Interviewer: The target is threonylcarbamoyl-AMP synthase from Blochmanniella pennsylvanica, with this sequence: MELLSTIRIFSSPNMKDLLIQLSQGKVIIYPTESVFGLGCDPDNKNAISTLLKIKNRSWKKGLILVAANYTQLLKYIDDSCLNETQRSRVFSTWPGPMTWVFPAQANRSYWLTGQFSSVAVRVSHFEPIQRLCLAFGKPLVSTSANLSGQLPARTIEEVHDQLGYKIPIMHEDILGRPNPSKIRDVMTGKLIRE

The starting design is an 83-residue minibinder: VLDILDELLEELEELLEDDDDDDEEERIFRSILRRAFKNFRDVAPNRENFDSRQRKFFDEDFKMFLFIFRALVSDDDDDDDDV

Folding the sequences together gives this model.
Amino acid sequence: MELLSTIRIFSSPNMKDLLIQLSQGKVIIYPTESVFGLGCDPDNKNAISTLLKIKNRSWKKGLILVAANYTQLLKYIDDSCLNETQRSRVFSTWPGPMTWVFPAQANRSYWLTGQFSSVAVRVSHFEPIQRLCLAFGKPLVSTSANLSGQLPARTIEEVHDQLGYKIPIMHEDILGRPNPSKIRDVMTGKLIRE
Amino acid sequence: VLDILDELLEELEELLEDDDDDDEEERIFRSILRRAFKNFRDVAPNRENFDSRQRKFFDEDFKMFLFIFRALVSDDDDDDDDV
């Protein structure tokens, strides 16, 4: 009773409804460590296309995947080339607010990698993301929930102000970190985004 | 953990088994849960070979998944009013 009672403002969606919509190729909104995110099934090209249209974002830039654990990422990343130092660096930050750019699997989806042969991925420590990804059984595409040129939404009210009411929302608060995750290259360790 | 997984796999298949459900959304939902559980089933036999850190993460994920799974499939706990 108590665990789900706080979702009563929104007769739908709950976790089950969010999972069904993800599987049907819909975009959802969910809280992340710093901002609300837009996400979708990484294996559904139509879902990714819809997400890119919402953001007015070029497919060439690639997208970030967020996962509950490293195993979920293995379908998308090629970690066969990593040495012990590289692996130690990655695993010392995960689960956590660090995004790493890995070589992509040879059969990569260009909608995820963009014009690159690499993919940016994160294993999140944030429980709402963990719950979504564990139940969905896959990582999610992740980008900030905002229209092009606007600040990312940090509250459900801000989500509604920018994106309206058509995209389903996981009704939980963001963790509240001030900045999005840093991004590093796994092969070099180089910081790409502060 | 393998013994628990085997018991839960049998329970899951009984709960997900139905031949008369024409509800497309329910079929989709069951497919999602089967995939999520298969992820654990595929990894669990190798758990004995994990180092202590890998084993800890697997066990934490499994506990969270079990909590979510029971919440998602329980009709009794999902009867909160639409208020």

How does it sit?

Designer: Every structure and outcome here is a computed prediction; none comes from an assay. The binder's second helix lays I28, F29 and I32 across a target patch that includes L19, I20 and F136, while its E26 forms a salt bridge with target K16. On the third helix, M64 and I68 lie against target R131, and R53 and D61 add hydrogen bonds.

Interviewer: Verdict on the binder swap A36→M?

Designer: Strongly detrimental, by prediction. A36, on the second helix, rests against target A135. With methionine, no reliable placement of the binder emerges. I infer that there is little room for a long side chain.

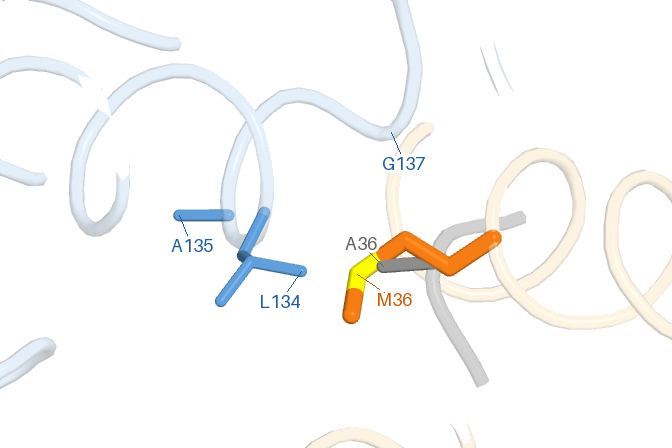
A36→M near target L134, A135 and G137, with the old side chain gray, the new one orange and target residues blue. Here and below, any dashes link polar atoms that lie close in one sampled model; the text counts only contacts that most of the models share.

Interviewer: Does the I68→M candidate bind more tightly than the working design?

Designer: No, it is predicted to bind far less tightly. Binder I68 leans on target R131, and with methionine the binding arrangement becomes uncertain. Both are hydrophobic, so isoleucine's compact, branched shape may be what matters.

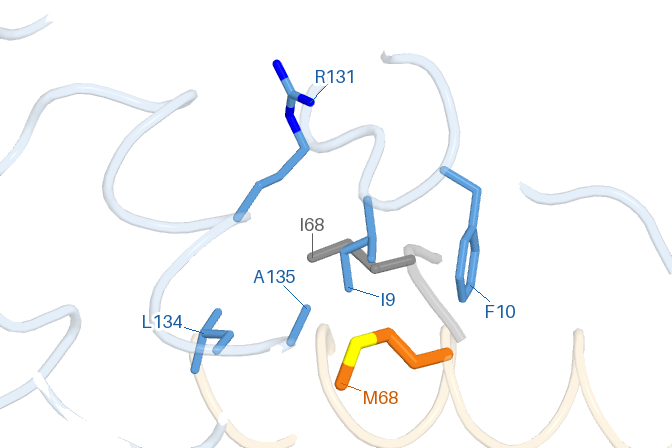
I68→M with target F10, R131 and L134.

Interviewer: Might A36→F make this a weaker binder?

Designer: Yes, a much weaker one in the model. A rigid ring replaces the methyl group beside target A135, and again the binder has no dependable position. That fits the idea of a cramped site.

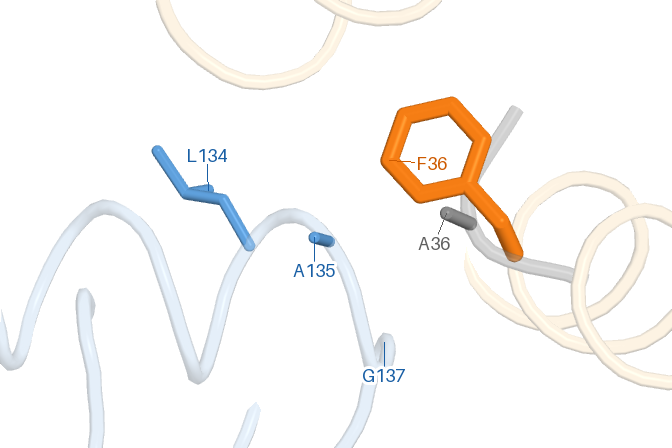
A36→F with target L134, A135 and G137.

Interviewer: Is the joint effect of I28→M, A36→I and F57→M on affinity positive, negative or null?

Designer: The computed effect is strongly negative. The original residues meet the target at I20 and Q24, at A135, and at P95, respectively, but the candidate cannot be placed with confidence. Extra bulk at binder position 36 is a suspect, though these swaps can't be separated.

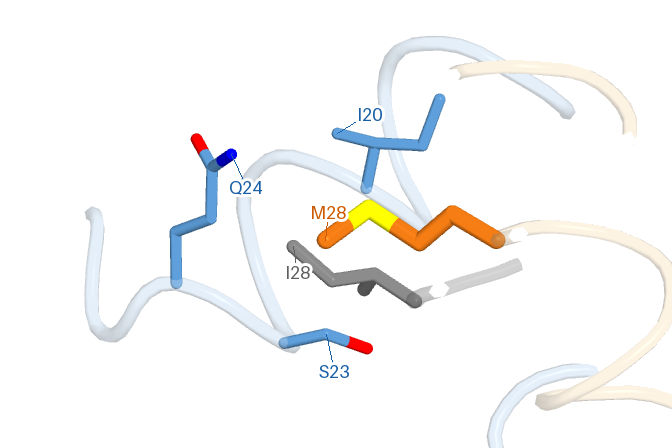
I28→M with target I20, S23 and Q24.

Interviewer: Verdict on F67→L?

Designer: Beneficial, the prediction says, and it becomes the working design. On the binder's third helix, F67 contacts target L3, whereas leucine contacts target F10. Binder M64 and I68 now reach F10 too. The smaller hydrophobic side chain may let this stretch of helix settle against the target's ring.

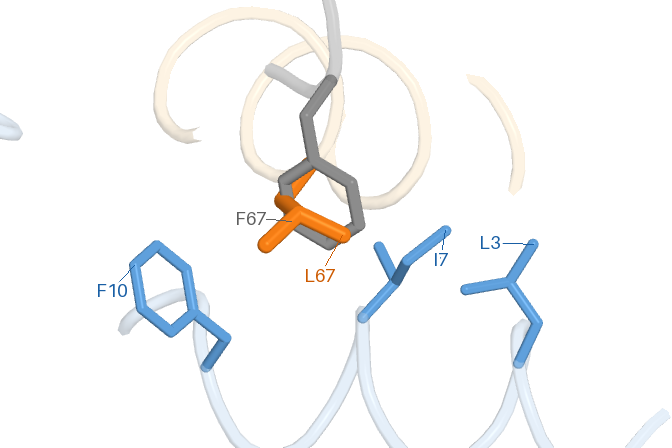
F67→L with target L3, I7 and F10.

Interviewer: Does a candidate with A36→G, F57→N and E60→R bind more tightly than that?

Designer: Yes, more tightly in the model, so all three carry forward into the working design. Binder A36 only grazes target L134 and A135 by now, and glycine makes no lasting contact. N57 gives up the phenylalanine's contact with target P95, while R60 brushes target P95 and Q130, where glutamate had no stable partner. Binder R53 also loses a hydrogen bond to the target's W94 backbone, and M64 leaves F10. These contacts don't explain the gain, and no single swap can claim it.

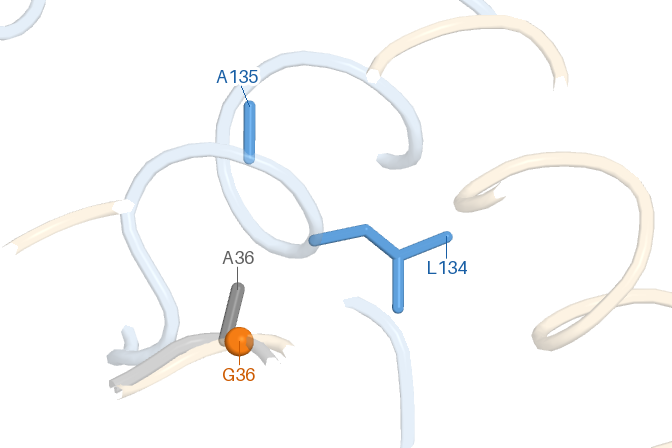
A36→G with target L134 and A135.

Interviewer: Would N39→Q, V43→A and F50→Q weaken binding?

Designer: Yes, the expectation is a weaker binder. Binder N39 hydrogen-bonds to the target's G137 backbone; the longer glutamine bonds instead to target Q72 and the L134 backbone. A43 loses valine's light touch on target T71, and binder loop position 50 has no regular contact either way. Binder I32 gains target I20, but new contacts evidently don't guarantee a better design.

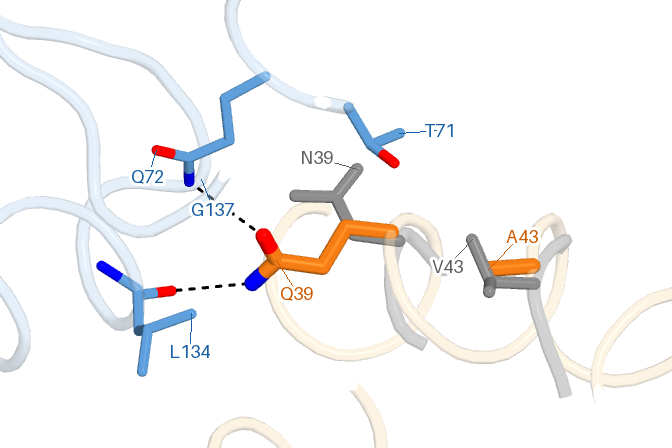
N39→Q and V43→A with target T71, Q72, L134 and G137.

Interviewer: What is the effect of F29→Y, R35→G and A71→W: positive, negative or null?

Designer: Negative, and by a wide predicted margin, with no trustworthy complex. Binder F29 lies against target K16 and I20, R35 hydrogen-bonds to the target's F136 backbone, and A71 sits by target F10 and S11. The added hydroxyl, the lost arginine or the bulky tryptophan could each be responsible.

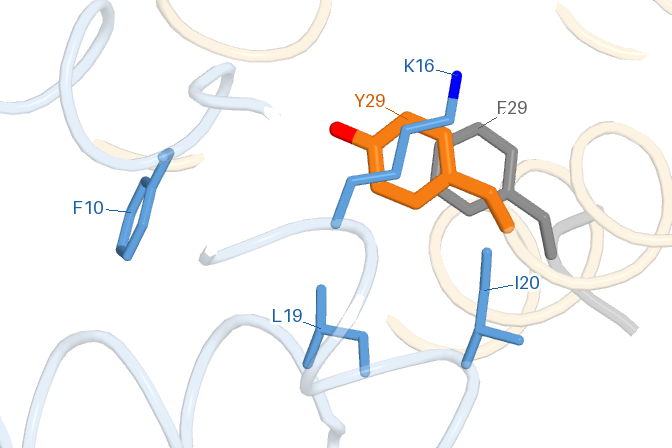
F29→Y with target F10, K16, L19 and I20.

Interviewer: Verdict on E26→D?

Designer: About neutral, as computed, so E26 stays. The shorter aspartate keeps the salt bridge to target K16, and binder M64 regains target F10. Either acid seems able to reach that flexible lysine.

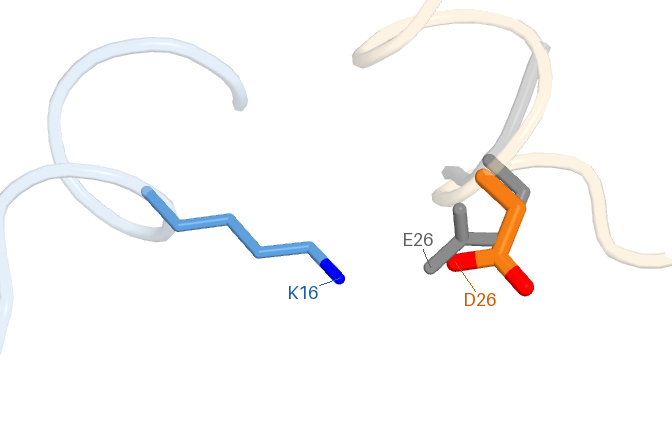
E26→D with target K16.

Interviewer: Does E25→D bind more tightly than the working design?

Designer: No, about as tightly by prediction, and it isn't kept. Aspartate preserves the contact with target I20 and adds a hydrogen bond to target Q24, while binder M64 again reaches F10. An exposed hydrogen bond competes with water, which may be why it adds no clear benefit.

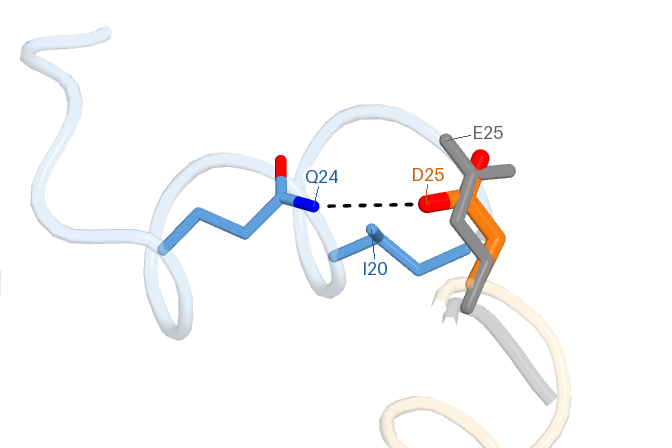
E25→D with target I20 and Q24.

Interviewer: I wonder whether E25→D, together with V43→A and F58→V, makes a weaker binder.

Designer: Yes, far weaker in the prediction. Binder D25 still meets target I20, though without the Q24 bond, and A43 loses the faint contact with target T71. Neither residue at binder position 58 engages the target consistently. Since E25→D alone is roughly neutral, suspicion falls on the other swaps or the combination. F58 might support the binder's own fold, but the contacts don't settle it.

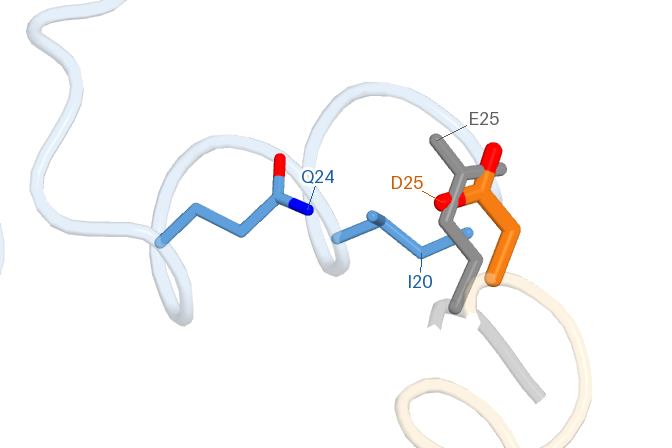
E25→D with target I20 and Q24.

Interviewer: Are I28→L, R35→Y and M64→F together positive, negative or null for affinity?

Designer: Heavily negative, as modelled. Binder L28 keeps target Q24 but trades I20 for S23. Y35 lies against target G137 and K138 without arginine's backbone hydrogen bond. Binder M64 spans target E127, Q130, R131 and L134, while phenylalanine retains only L134. A flexible chain may follow that surface better than a ring, though the other swaps cloud the comparison.

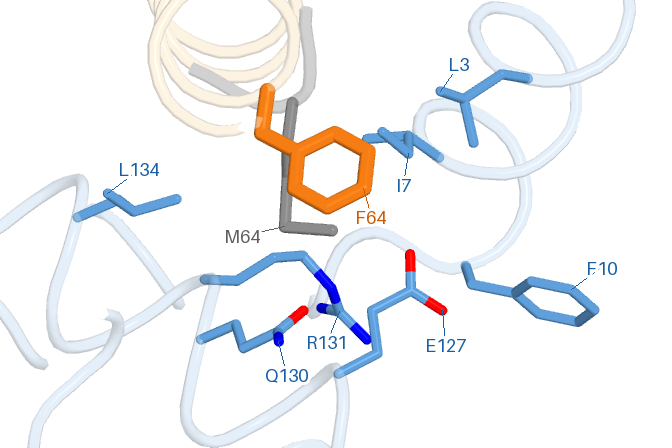
M64→F with target E127, Q130, R131 and L134.

Interviewer: Verdict on R35→K, R53→K and M64→G?

Designer: Predicted to be very detrimental, with no convincing bound arrangement. Binder R35 and R53 hydrogen-bond to the target backbone at F136 and F91, and lysine preserves their charge but not their reach or geometry. Glycine removes the broad contact of binder M64 and can destabilize a helix. Any of these could contribute.

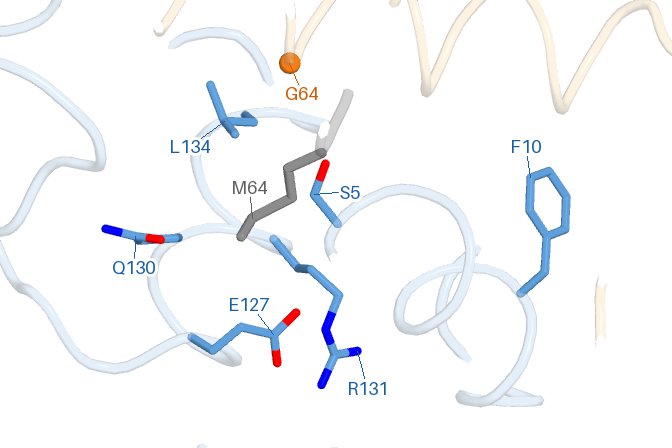
M64→G with target E127, Q130, R131 and L134.

Interviewer: Does combining F29→Y, R35→V and I68→M give tighter binding?

Designer: No, the computed binding is much looser, and the binder's position is unresolved. The swaps alter F29 beside target K16 and I20, remove the arginine that bonds to target F136, and change I68 against target R131. I68→M already does severe damage alone in the starting design, so this says little about the others.

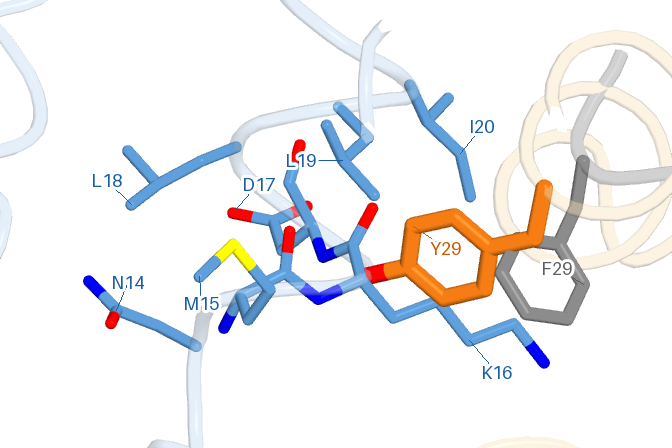
F29→Y overlaid on the working design's pose, with target K16, L19 and I20.

Interviewer: Could I32→T, F65→M and L72→I make it a weaker binder?

Designer: Yes, it is expected to be weaker. Binder T32 hydrogen-bonds to target S23 and keeps F136, but loses isoleucine's contact with L19. I72 gives up leucine's hold on target M15 and K16. Binder M65 meets target L134 more fully than phenylalanine does, and binder F29, R35 and V43 gain contacts too. My inference is that these don't repay the hydrophobic contact lost at 32 and 72.

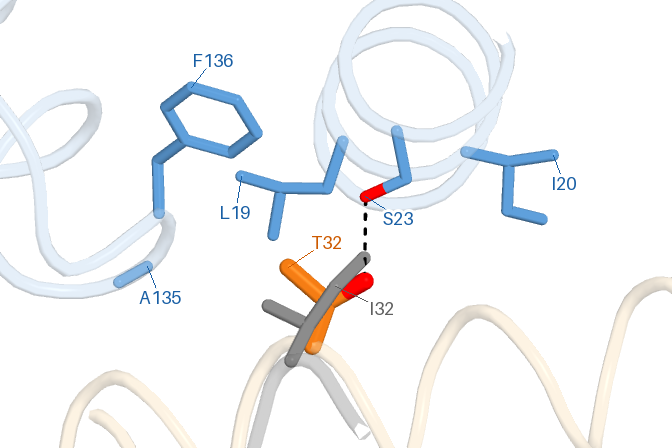
I32→T with target L19, S23 and F136.

Interviewer: Is the effect of F29→Q, D61→L and L67→P positive, negative or null?

Designer: Sharply negative in the model, which finds no credible way to seat the binder. Glutamine replaces the ring against target K16 and I20, and leucine cannot make the hydrogen bond from binder D61 to target N69. Proline may kink the third helix where it meets target F10. The blame can't be divided.

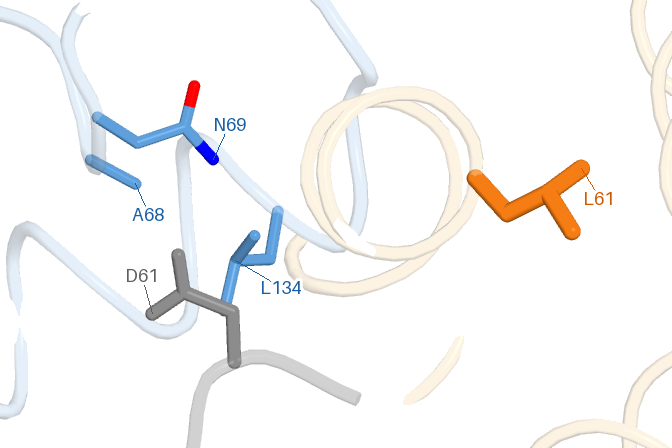
D61→L overlaid on the working design's pose, with target A68, N69 and L134.

Interviewer: Verdict on R35→D, R53→I and L67→M?

Designer: Highly detrimental, by prediction. None of the new residues holds a lasting contact, so the bonds to the target's F136 and F91 backbones go, as does leucine's contact with target F10, although binder F65 gains target A135. Aspartate might seem a better neighbor for the target's positive K138 than arginine, yet no salt bridge appears.

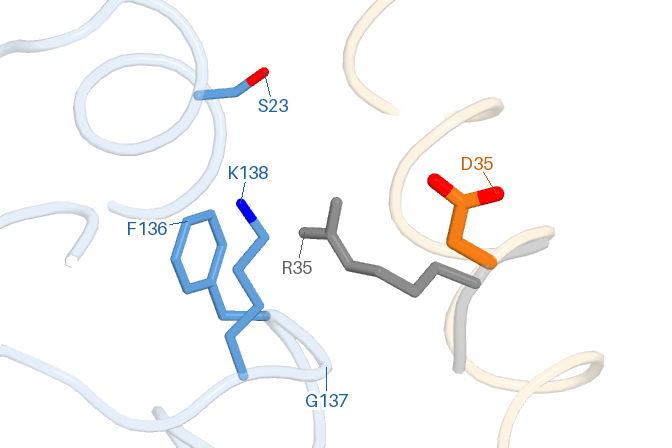
R35→D with target F136, G137 and K138.

Interviewer: Which design comes out best overall?

Designer: The one carrying F67→L, A36→G, F57→N and E60→R. It is predicted to bind far better than the start, with a confidently modelled interface. Its sequence is: VLDILDELLEELEELLEDDDDDDEEERIFRSILRRGFKNFRDVAPNRENFDSRQRKNFDRDFKMFLLIFRALVSDDDDDDDDV

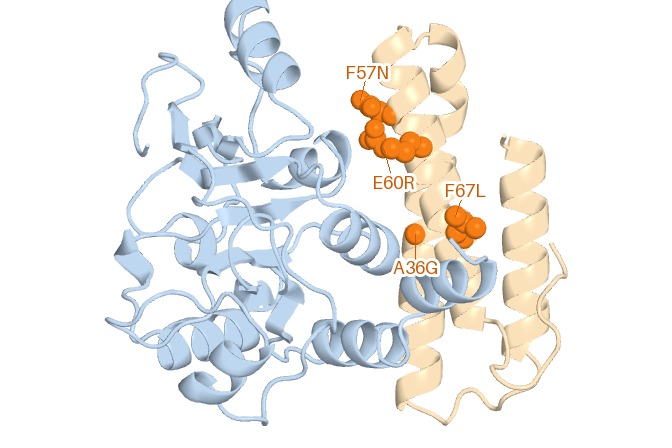
The final complex, with the target pale blue, the binder pale orange and side chains that differ from the start as orange spheres.

Interviewer: So what does this target want from a binder?

Designer: The predictions favor two helices with well-fitted hydrophobic side chains. On the binder's second helix, I28, F29 and I32 cover the target around L19, I20 and F136, and F40 meets target L134. On the third, flexible M64 and branched I68 lie against target R131, L67 and small A71 meet target F10, and L72 reaches target M15 and K16. Single swaps support leucine over phenylalanine at 67 and isoleucine over methionine at 68.

Among the binder's polar residues, the predictions favor keeping R35, N39 and R53 for hydrogen bonds to the target backbone, and D61 for target N69, though these are only ever changed alongside other swaps. Either acid serves at binder positions 25 and 26, the latter pairing with target K16.

Above all, the predictions favor avoiding bulk at binder position 36, where alanine or glycine fits. They also argue against trading established hydrophobic contacts for a new hydrogen bond, which here brings no computed gain in binding.